# Reading a predicted antibody interface, mutation by mutation

The target is maltose O-acetyltransferase from a member of the Desulfovibrionaceae; the sequence shown may be a single domain of it. The binder is an antibody Fv, a heavy chain (H:) paired with a light chain (L:).

Target sequence: MIGPNVVMDTSRHNDARADIPMREQGMTYAPITIEDDVWIGANVVITSGVNIGHGSIIGAGAVVVRDIPPFSVAVGVPCRVVRKRLDGE

Starting binder: VH: QVQLQQSGAELVKPGASVKLSCTPSGFILTAIVLQWVKQRPEQGLEWIGRIRADIGETKYDPKFQGKATITADTSSNTAYLQLSSLTSEDTAVYYCASGLNPNNPDSPFRYWGQGTTVTVSS VL: DIEMTQSPSSLGVSVGEKVTMSCKSSQNLYDDDTLGNLLAWYQQKPGQSPKLLIYWAEYRYSGVPDRFTGTGSGTDFTLTISSVKAEDLAVYYCQQVTRQSSTFGAGTKLELK

Backbone model:
């Protein structure tokens, strides 16, 4: 299930060179993978290349910049795992 | 479907250099962290290093400093592994591999190339 | 930097047998931000590229049969095959996947008796 106003941005401006404006560093594109049985709350942002493991819950308002393991409850900005769901079987 | 297509087998003489290539299909090279792995005959996997092609940033296992040079050409969507001063110890299969998130240290290698055999022979 | 030690180096088994193999890391692989362990397991059959089996130390990658189970935390990890099939003949590698480096264990070769 995916809540309202979820942004899945498969692109980003490259930013590694501080001596060059970001608009001149181009864009990077990577797919976002949401495995089965994932619940995503409202107003979540998921950045390029992120994998959200199966059975996970992403709290409303989170900004997901890292891969999330299966069966995890993750919240916040930047998103972090705060607990595991029971019996990961 | 993501594939990592590698260049063909190489037979080279000691002391020479060789340049191997890896070209993703289905993905732009700048979207991934491209890894190189060595496997000598009947031996295990050794991580050589990686490149973020969008910025040219590389990291190497200390054992391969001076031996391996990883580069990328974003216009041809191709990463390269150059091996210098070849010896019999460099005879191996070389794989490219990748996960998809360049900002994620916990991105295991989900995609692997078919491997390129390099044989160093006099 | 991080050393990965696998044991045994090889195992002879019969079809249907339960198999376990060990992977030990010289450093703690538990990640406080994800509450997960930064360890993967790979299967490599003869003449093929490695394939990802287990990620986050304990979760099966897509398409991996449920007879494969990863367990462990911190520095000690185990891969278990509950009932070996002939198609499971391979070398199995563990890998640490931290931001700074990547290290494979030396592998455990699984052979049928």
């Amino acid at each position: 299930m995916i809540g309202p106003n979820v942004v899945m941005d498969t692109s980003r401006h490259n930013d590694a060179r501080a001596d060059i404006p970001m608009r001149e560093q181009g864009m990077t594109y990577a797919p976002i993978t949401i495995e089965d049985d994932v619940w995503i709350g409202a107003n979540v942002v998921i950045t390029s290349g992120v994998n959200i493991g199966h059975g996970s819950i992403i709290g409303a308002g989170a900004v997901v910049v890292r891969d999330i393991p299966p069966f995890s409850v993750a919240v916040g900005v930047p998103c972090r795992v705060v607990r595991k769901r029971l019996d990961g079987e | 479907q993501v594939q990592l297509q590698q260049s063909g087998a190489e037979l080279v003489k000691p002391g020479a250099s060789v340049k191997l290539s890896c070209t993703p299909s289905g993905f732009i090279l700048t979207a991934i962290v491209l890894q190189w792995v060595k496997q000598r005959p009947e031996q295990g996997l050794e991580w050589i290093g990686r490149i973020r092609a969008d910025i040219g940033e590389t990291k190497y296992d200390p054992k391969f400093q001076g031996k391996a040079t990883i580069t990328a050409d974003t216009s041809s969507n191709t990463a390269y592994l150059q091996l210098s001063s070849l010896t019999s110890e460099d005879t191996a299969v070389y794989y490219c591999a990748s996960g998809l998130n360049p900002n994620n240290p916990d991105s295991p290698f989900r995609y692997w190339g078919q491997g390129t055999t390099v044989t160093v022979s006099s | 930097d991080i050393e990965m030690t696998q044991s045994p180096s090889s195992l002879g088994v019969s079809v249907g047998e339960k198999v376990t193999m060990s992977c030990k890391s010289s450093q703690n692989l538990y990640d406080d931000d994800t509450l997960g362990n930064l360890l993967a397991w790979y299967q490599q059959k003869p003449g093929q590229s490695p394939k990802l089996l287990i990620y986050w130390a304990e979760y099966r990658y897509s398409g991996v049969p449920d007879r494969f189970t990863g367990t462990g935390s911190g520095t000690d990890f185990t891969l278990t095959i509950s009932s070996v099939k002939a198609e499971d003949l391979a070398v199995y590698y563990c890998q640490q996947v931290t931001r700074q480096s990547s290290t494979f264990g030396a592998g455990t070769k699984l052979e049928l008796k």

Structures and binding outcomes alike are computed by a model, not measured. Whether any of these designs binds in reality is unknown.

Residues are numbered sequentially along each chain. Binder residues carry the prefix H: or L:, and residues without a prefix belong to the target.

## The site

The modelled site combines strands (R12, M27–Y29, R80–K84) with loops (including A30, P31, E35, S48–N51, V65–D67 and P69–F71). It offers three kinds of surface: basic residues such as R12, R66, R80 and K84; acidic ones such as E35 and D67; and greasy patches around P31, P69–F71 and V81.

In the starting design, H:F27 packs on P31, while H:D106, L:D31 and L:D33 form salt bridges with R66. H:R110 pairs with D67. On the light chain, L:L35 packs on V81 and R83, L:W56 on D67 and P69, and L:Y59 on P70 and F71. H:R52 sits near R12, positive facing positive.

## H:N104→S

With H:N104→S, in CDR-H3, the binder ends up binding better, by the model's prediction, so this mutation joins the working design. H:N104 only grazes R66 and D67, and H:S104 has no steady contact at all. The differences lie nearby: H:L100 now packs on N51, and the side chain of H:N101 hydrogen-bonds to the backbone of G49, while H:D106 loses its salt bridge with R66. Perhaps the smaller serine lets the loop settle differently.

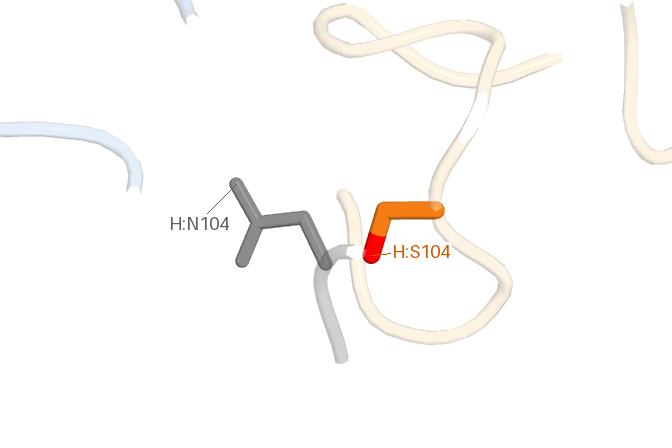
H:N104→S, with the old side chain in gray and the new one in orange, the old binder laid onto the new pose; no target residue, which would be blue, is close enough to be drawn. The close-ups each come from a single predicted structure, whose polar contacts are dashed; the text counts only contacts that most of the models share.

## H:I28→M, H:V33→L and L:G36→S

Predicted binding for this triple variant is about the same as for the working design, which stays as it was. In CDR-H1, H:I28 touches nothing steadily, whereas H:M28 packs on M27, T28 and Y29. In CDR-L1, L:S36 gains a hydrogen bond to K84. H:L33, like H:V33, makes no steady contact. The pose also shifts, costing H:F27 its packing on P31 and H:L100 its packing on N51, so gains and losses may roughly cancel.

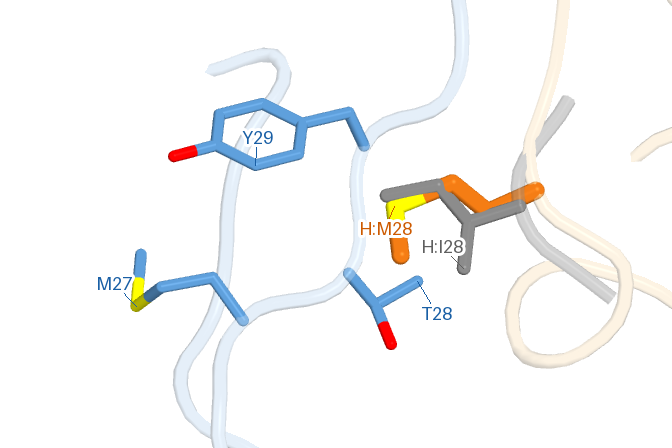
H:I28→M beside target residues M27, T28 and Y29, with the old binder laid onto the new pose.

## H:R52→Y, H:P102→L and L:Y59→L

Together, these mutations likely make a far looser binder than the working design, and none is kept. H:R52 (CDR-H2) sits near like-charged R12, H:P102 (CDR-H3) packs on P31, and L:Y59 (CDR-L2) packs on P70 and F71 and hydrogen-bonds to K84. Leucine cannot make that side-chain hydrogen bond, which may contribute. The model finds no reliable pose for the variant, so its new contacts cannot be read, nor the blame divided.

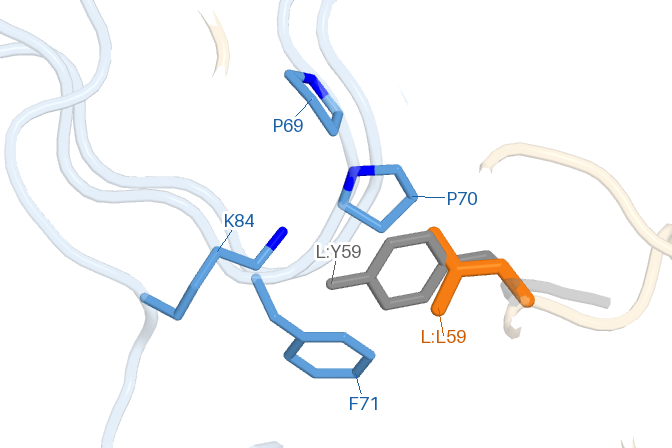
L:Y59→L near target residues P69, P70, F71 and K84.

## L:Y55→E

In the computational screen, L:Y55→E is predicted to weaken binding, so the tyrosine stays. L:Y55 is a framework residue that hydrogen-bonds to E35 and packs on P70. Glutamate loses both contacts and places a negative charge near another, a plausible source of the penalty. The pose moves too: H:D54 gains a salt bridge with R12, but H:F27 and H:L100 lose their packing on P31 and N51.

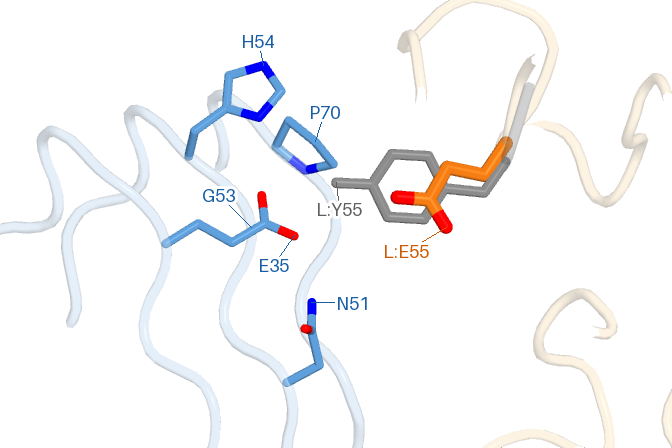
L:Y55→E near target residues E35, N51, G53, H54 and P70.

## H:L100→I, H:N101→D and L:Y55→L

This variant is predicted to be a much weaker binder than the working design, and it is set aside. In CDR-H3, H:L100 packs on N51, while H:N101 packs on G49 and D67 and hydrogen-bonds to D67. An aspartate at H:101 would bring negative charge toward D67, and a leucine at L:55 cannot hydrogen-bond to E35 through its side chain. Either could hurt, but with no trustworthy pose the three effects remain tangled.

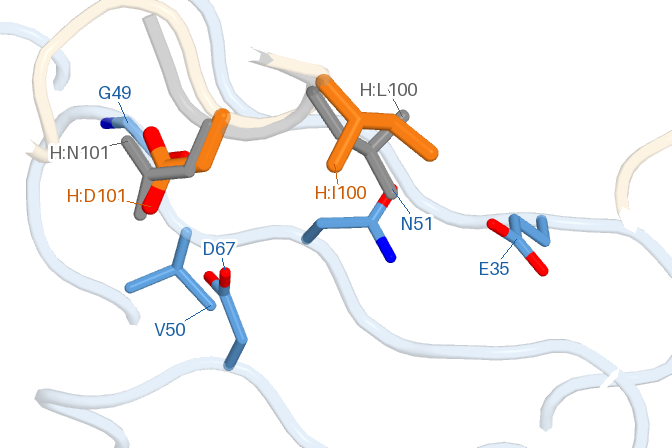
H:L100→I and H:N101→D near target residues E35, G49, V50, N51 and D67, with the variant laid onto the earlier design's pose.

## H:N103→S, H:S107→K and L:D33→N

The model expects this combination to weaken binding, and the working design does not change. H:K107 gains a salt bridge with D67, but H:S103 loses the hydrogen bond that H:N103 makes to S48. In CDR-L1, L:N33 gives up salt bridges with R66 and R80, and L:D31 loses its own with R66. Removing negative charge beside two arginines may outweigh the one new salt bridge.

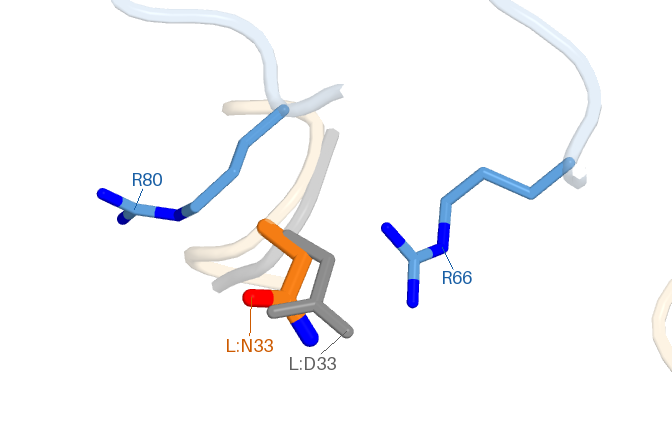
L:D33→N near target residues R66 and R80.

## L:R99→E

With L:R99→E, in CDR-L3, the binder ends up binding worse, according to the prediction, and arginine is retained. Neither side chain touches the target steadily. Elsewhere the pose shifts: H:F27 loses its packing on P31, while H:L100 leaves N51 for P31. These contacts do not clearly explain the result.

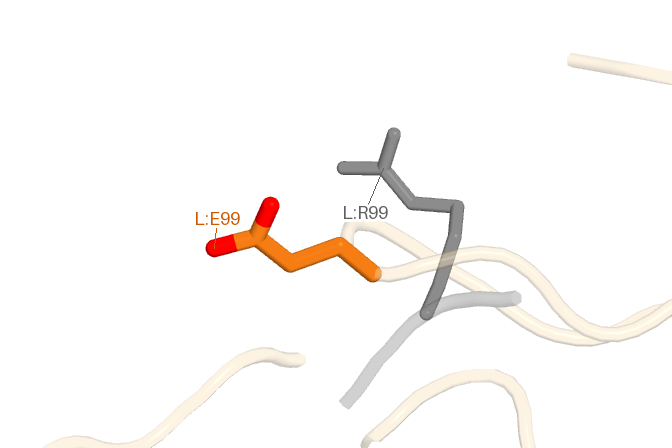
L:R99→E; no target residue is close enough to be drawn.

## H:T30→V, H:N103→S, H:S107→T and L:D31→W

Predicted binding for this four-mutation variant is far weaker than for the working design, and nothing is carried forward. H:T30 merely brushes T28, H:N103 hydrogen-bonds to S48, and H:S107 lies close to D67. L:D31 forms a salt bridge with R66 that neutral tryptophan cannot replace, a possible part of the loss. No dependable pose emerges to show more.

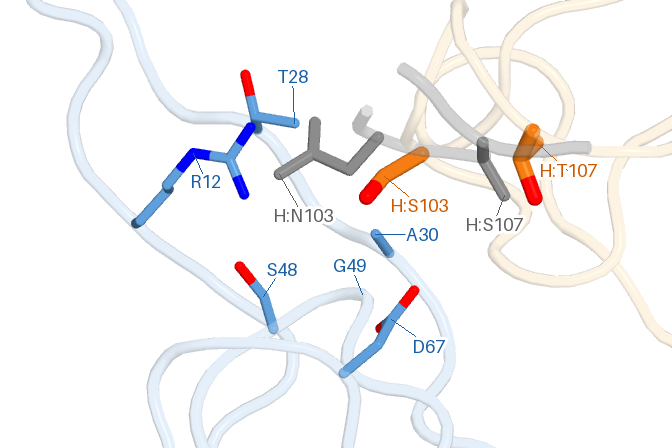
H:N103→S and H:S107→T near target residues R12, T28, A30, S48, G49 and D67.

## H:I28→M, H:P102→E and L:Y55→E

Together, these mutations likely make a tighter binder than the working design, and all three are carried forward. H:M28 packs on T28 and Y29. H:E102 trades packing on P31 for a salt bridge with R12, an apt match of opposite charges that may help. L:E55 again sits near like-charged E35; alone it is predicted to weaken binding, so here its cost may be offset. The contributions of H:M28 and H:E102 cannot be separated.

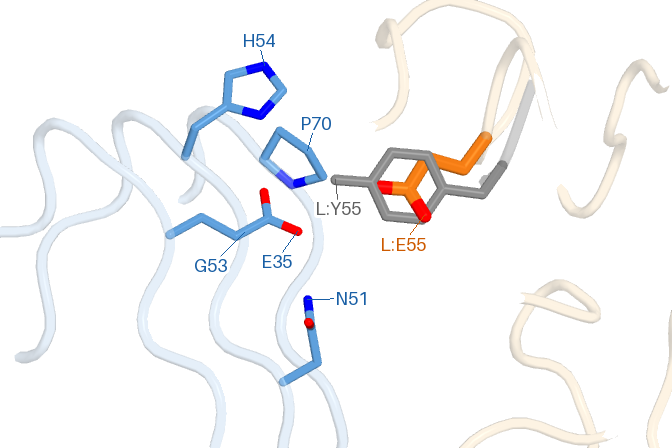
L:Y55→E near target residues E35, N51, G53, H54 and P70.

## H:E102→I, H:N103→D and L:Y59→R

In the computational screen, this trio is predicted to weaken binding greatly, so the working design stands. H:I102 loses the salt bridge with R12. H:D103 forms one there, but gives up the hydrogen bonds H:N103 makes with V65 and R66, and H:D54 loses its own salt bridge with R12. L:R59 still packs on P70 and F71 but brings positive charge close to K84. Lost charge pairing and new repulsion are both plausible causes.

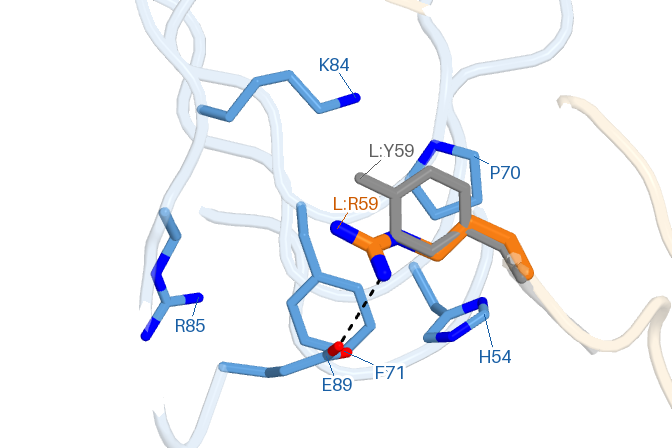
L:Y59→R near target residues H54, P70, F71, K84, R85 and E89.

## H:N103→T

This single-mutation variant is predicted to be a far weaker binder than the working design, which keeps its asparagine. H:N103 hydrogen-bonds through its side chain to the backbone of V65 and through its own backbone to R66. H:T103 merely grazes V65. Contacts in CDR-H1 fade as well, including H:F27 on A30. Threonine, being shorter and lacking an amide, may not reach the same partners.

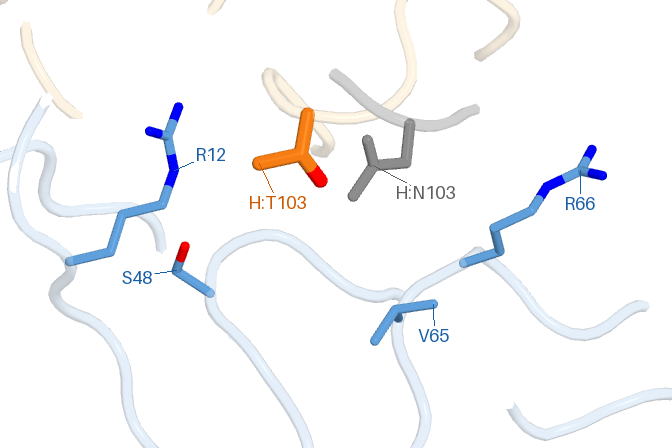
H:N103→T near target residues R12, S48, V65 and R66.

## H:G26→Y

The model expects H:G26→Y, in CDR-H1, to weaken binding, so glycine remains. Both residues only skim Y29 and P31, and little else changes. The bulky ring gains no firm contact, and the contacts leave the drop unexplained.

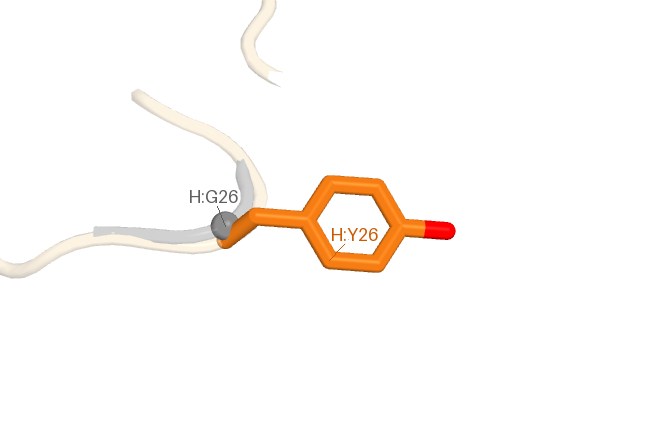
H:G26→Y; no target residue is close enough to be drawn.

## H:M28→L, H:G99→V, H:S104→Q and L:L35→I

With these four mutations, the binder ends up binding far worse, by prediction, and none is adopted. L:I35 keeps its packing across V81–K84, and H:Q104 still reaches R66 and D67. H:L28, however, loses the firm contacts of H:M28 with T28 and Y29, and H:F27 and H:L100 lose their packing on A30 and P31. Weaker CDR-H1 contact may contribute, though no single mutation can be blamed.

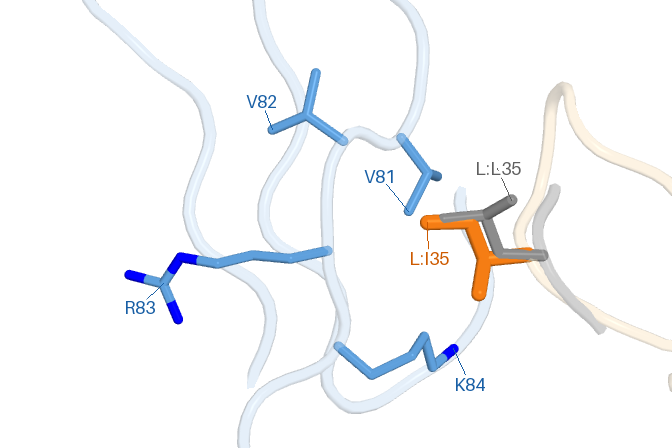
L:L35→I near target residues V81, V82, R83 and K84.

## H:G26→W, H:M28→Y, L:E55→F and L:R60→L

Predicted binding falls far below that of the working design, which is unchanged. H:M28 packs on T28 and Y29, H:G26 and L:R60 make only glancing contacts, and L:E55 sits near E35. Two large aromatic rings in CDR-H1 may crowd the loop, but the pose is too uncertain to test that. Removing the like charge at L:55 does not rescue the combination.

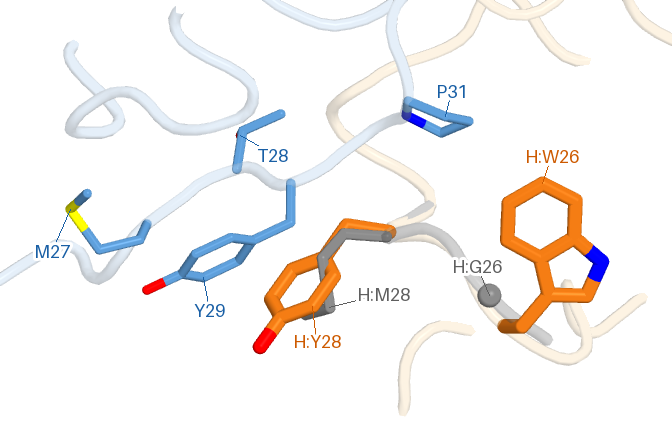
H:G26→W and H:M28→Y near target residues M27, T28, Y29 and P31.

## H:S104→N

On its own, this mutation likely makes a far looser binder than the working design, and serine is kept. H:N104 actually touches more locally, hydrogen-bonding to both R66 and D67. Yet H:F27 loses its packing on A30, and H:M28 and H:A31 lose hydrogen bonds to Y29 and T28. The larger side chain may disturb how the rest of the binder sits.

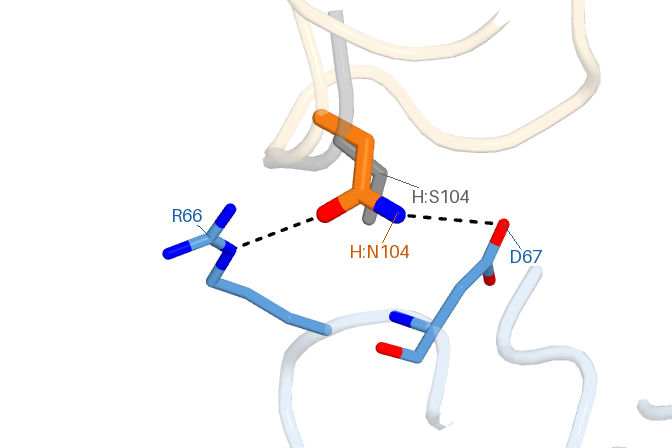
H:S104→N near target residues R66 and D67.

## H:F27→L, H:T30→I and H:S107→Y

In the computational screen, this combination is predicted to weaken binding strongly, and it is dropped. H:L27 loses the packing of H:F27 on A30, H:I30 loses a hydrogen bond to T28, and H:Y107 swaps a hydrogen bond to D67 for packing. H:M28 also lets go of T28 and Y29. Losing polar groups that serve T28 may be part of the cause.

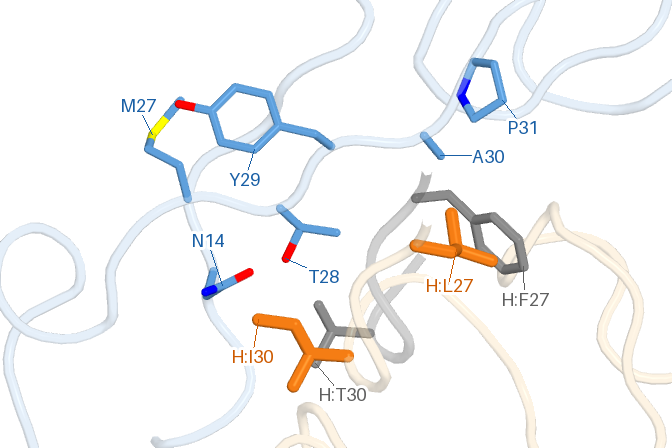
H:F27→L and H:T30→I near target residues N14, M27, T28, Y29, A30 and P31.

## H:V33→L, L:T34→N, L:G36→S and L:Q100→E

This variant is predicted to be a stronger binder than the working design, and all four mutations are carried forward. L:S36 gains a hydrogen bond to K84, a fitting polar partner that may help, and L:N34 keeps the packing on P69. H:L33 and L:E100 make no steady contact. H:V33→L and L:G36→S also appear in the earlier triple that left binding about unchanged, so the source of this gain stays open.

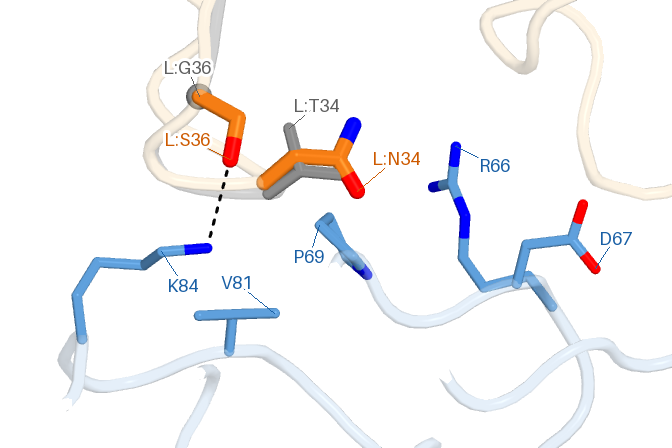
L:T34→N and L:G36→S near target residues R66, D67, P69, V81 and K84.

## The final design

This last variant is the overall best, predicted to bind far better than the start. Its modelled interface carries only moderate confidence.

Final binder: VH: QVQLQQSGAELVKPGASVKLSCTPSGFMLTAILLQWVKQRPEQGLEWIGRIRADIGETKYDPKFQGKATITADTSSNTAYLQLSSLTSEDTAVYYCASGLNENSPDSPFRYWGQGTTVTVSS VL: DIEMTQSPSSLGVSVGEKVTMSCKSSQNLYDDDNLSNLLAWYQQKPGQSPKLLIEWAEYRYSGVPDRFTGTGSGTDFTLTISSVKAEDLAVYYCQQVTRESSTFGAGTKLELK

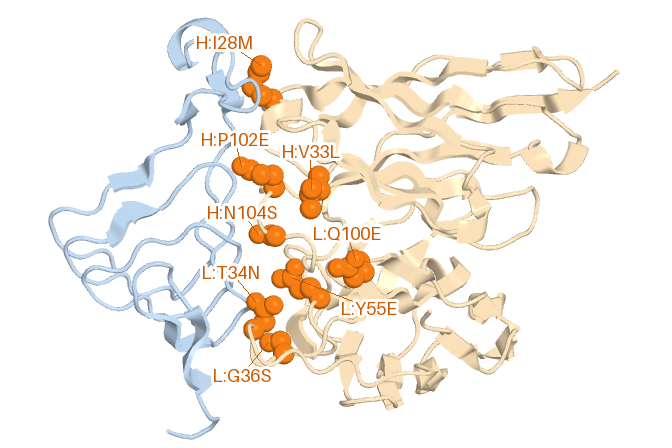
The whole final complex, target pale blue and binder pale orange, with the side chains that differ from the start as orange spheres.

## What this target wants from a binder

The predictions favor acidic side chains facing the target's arginines. In the final model, H:D54 and H:E102 pair with R12, H:D106 with R66, and L:D33 with R80. Variants that remove the acid at H:102, L:31 or L:33 all fare worse, though always alongside other mutations. The reverse pairing, H:R110 with D67, persists from the start.

CDR-H3 appears exacting. Asparagine at H:103 and serine at H:104 have the clearest support, since H:N103→T and H:S104→N each do great predicted harm alone. The second also warns that more local contacts need not mean better predicted binding.

In CDR-H1, the predictions favor glycine at H:26 and are consistent with methionine at H:28 over T28 and Y29, phenylalanine at H:27 and threonine at H:30. The last three are tested only in combinations.

On the light chain, L:L35 covers V81–K84, while L:W56 and L:Y59 cover the P69–F71 patch. An aromatic residue with a hydroxyl suits L:59 best so far; leucine and arginine both appear in much weaker combinations. L:R99 is best left alone, for reasons the contacts do not show.

What to avoid is like charge facing like, as with arginine at L:59 near K84. L:E55 near E35 is a caution, not a model to copy: it is unfavorable alone and survives only in company. Bulk at H:26 or H:104 is also disfavored.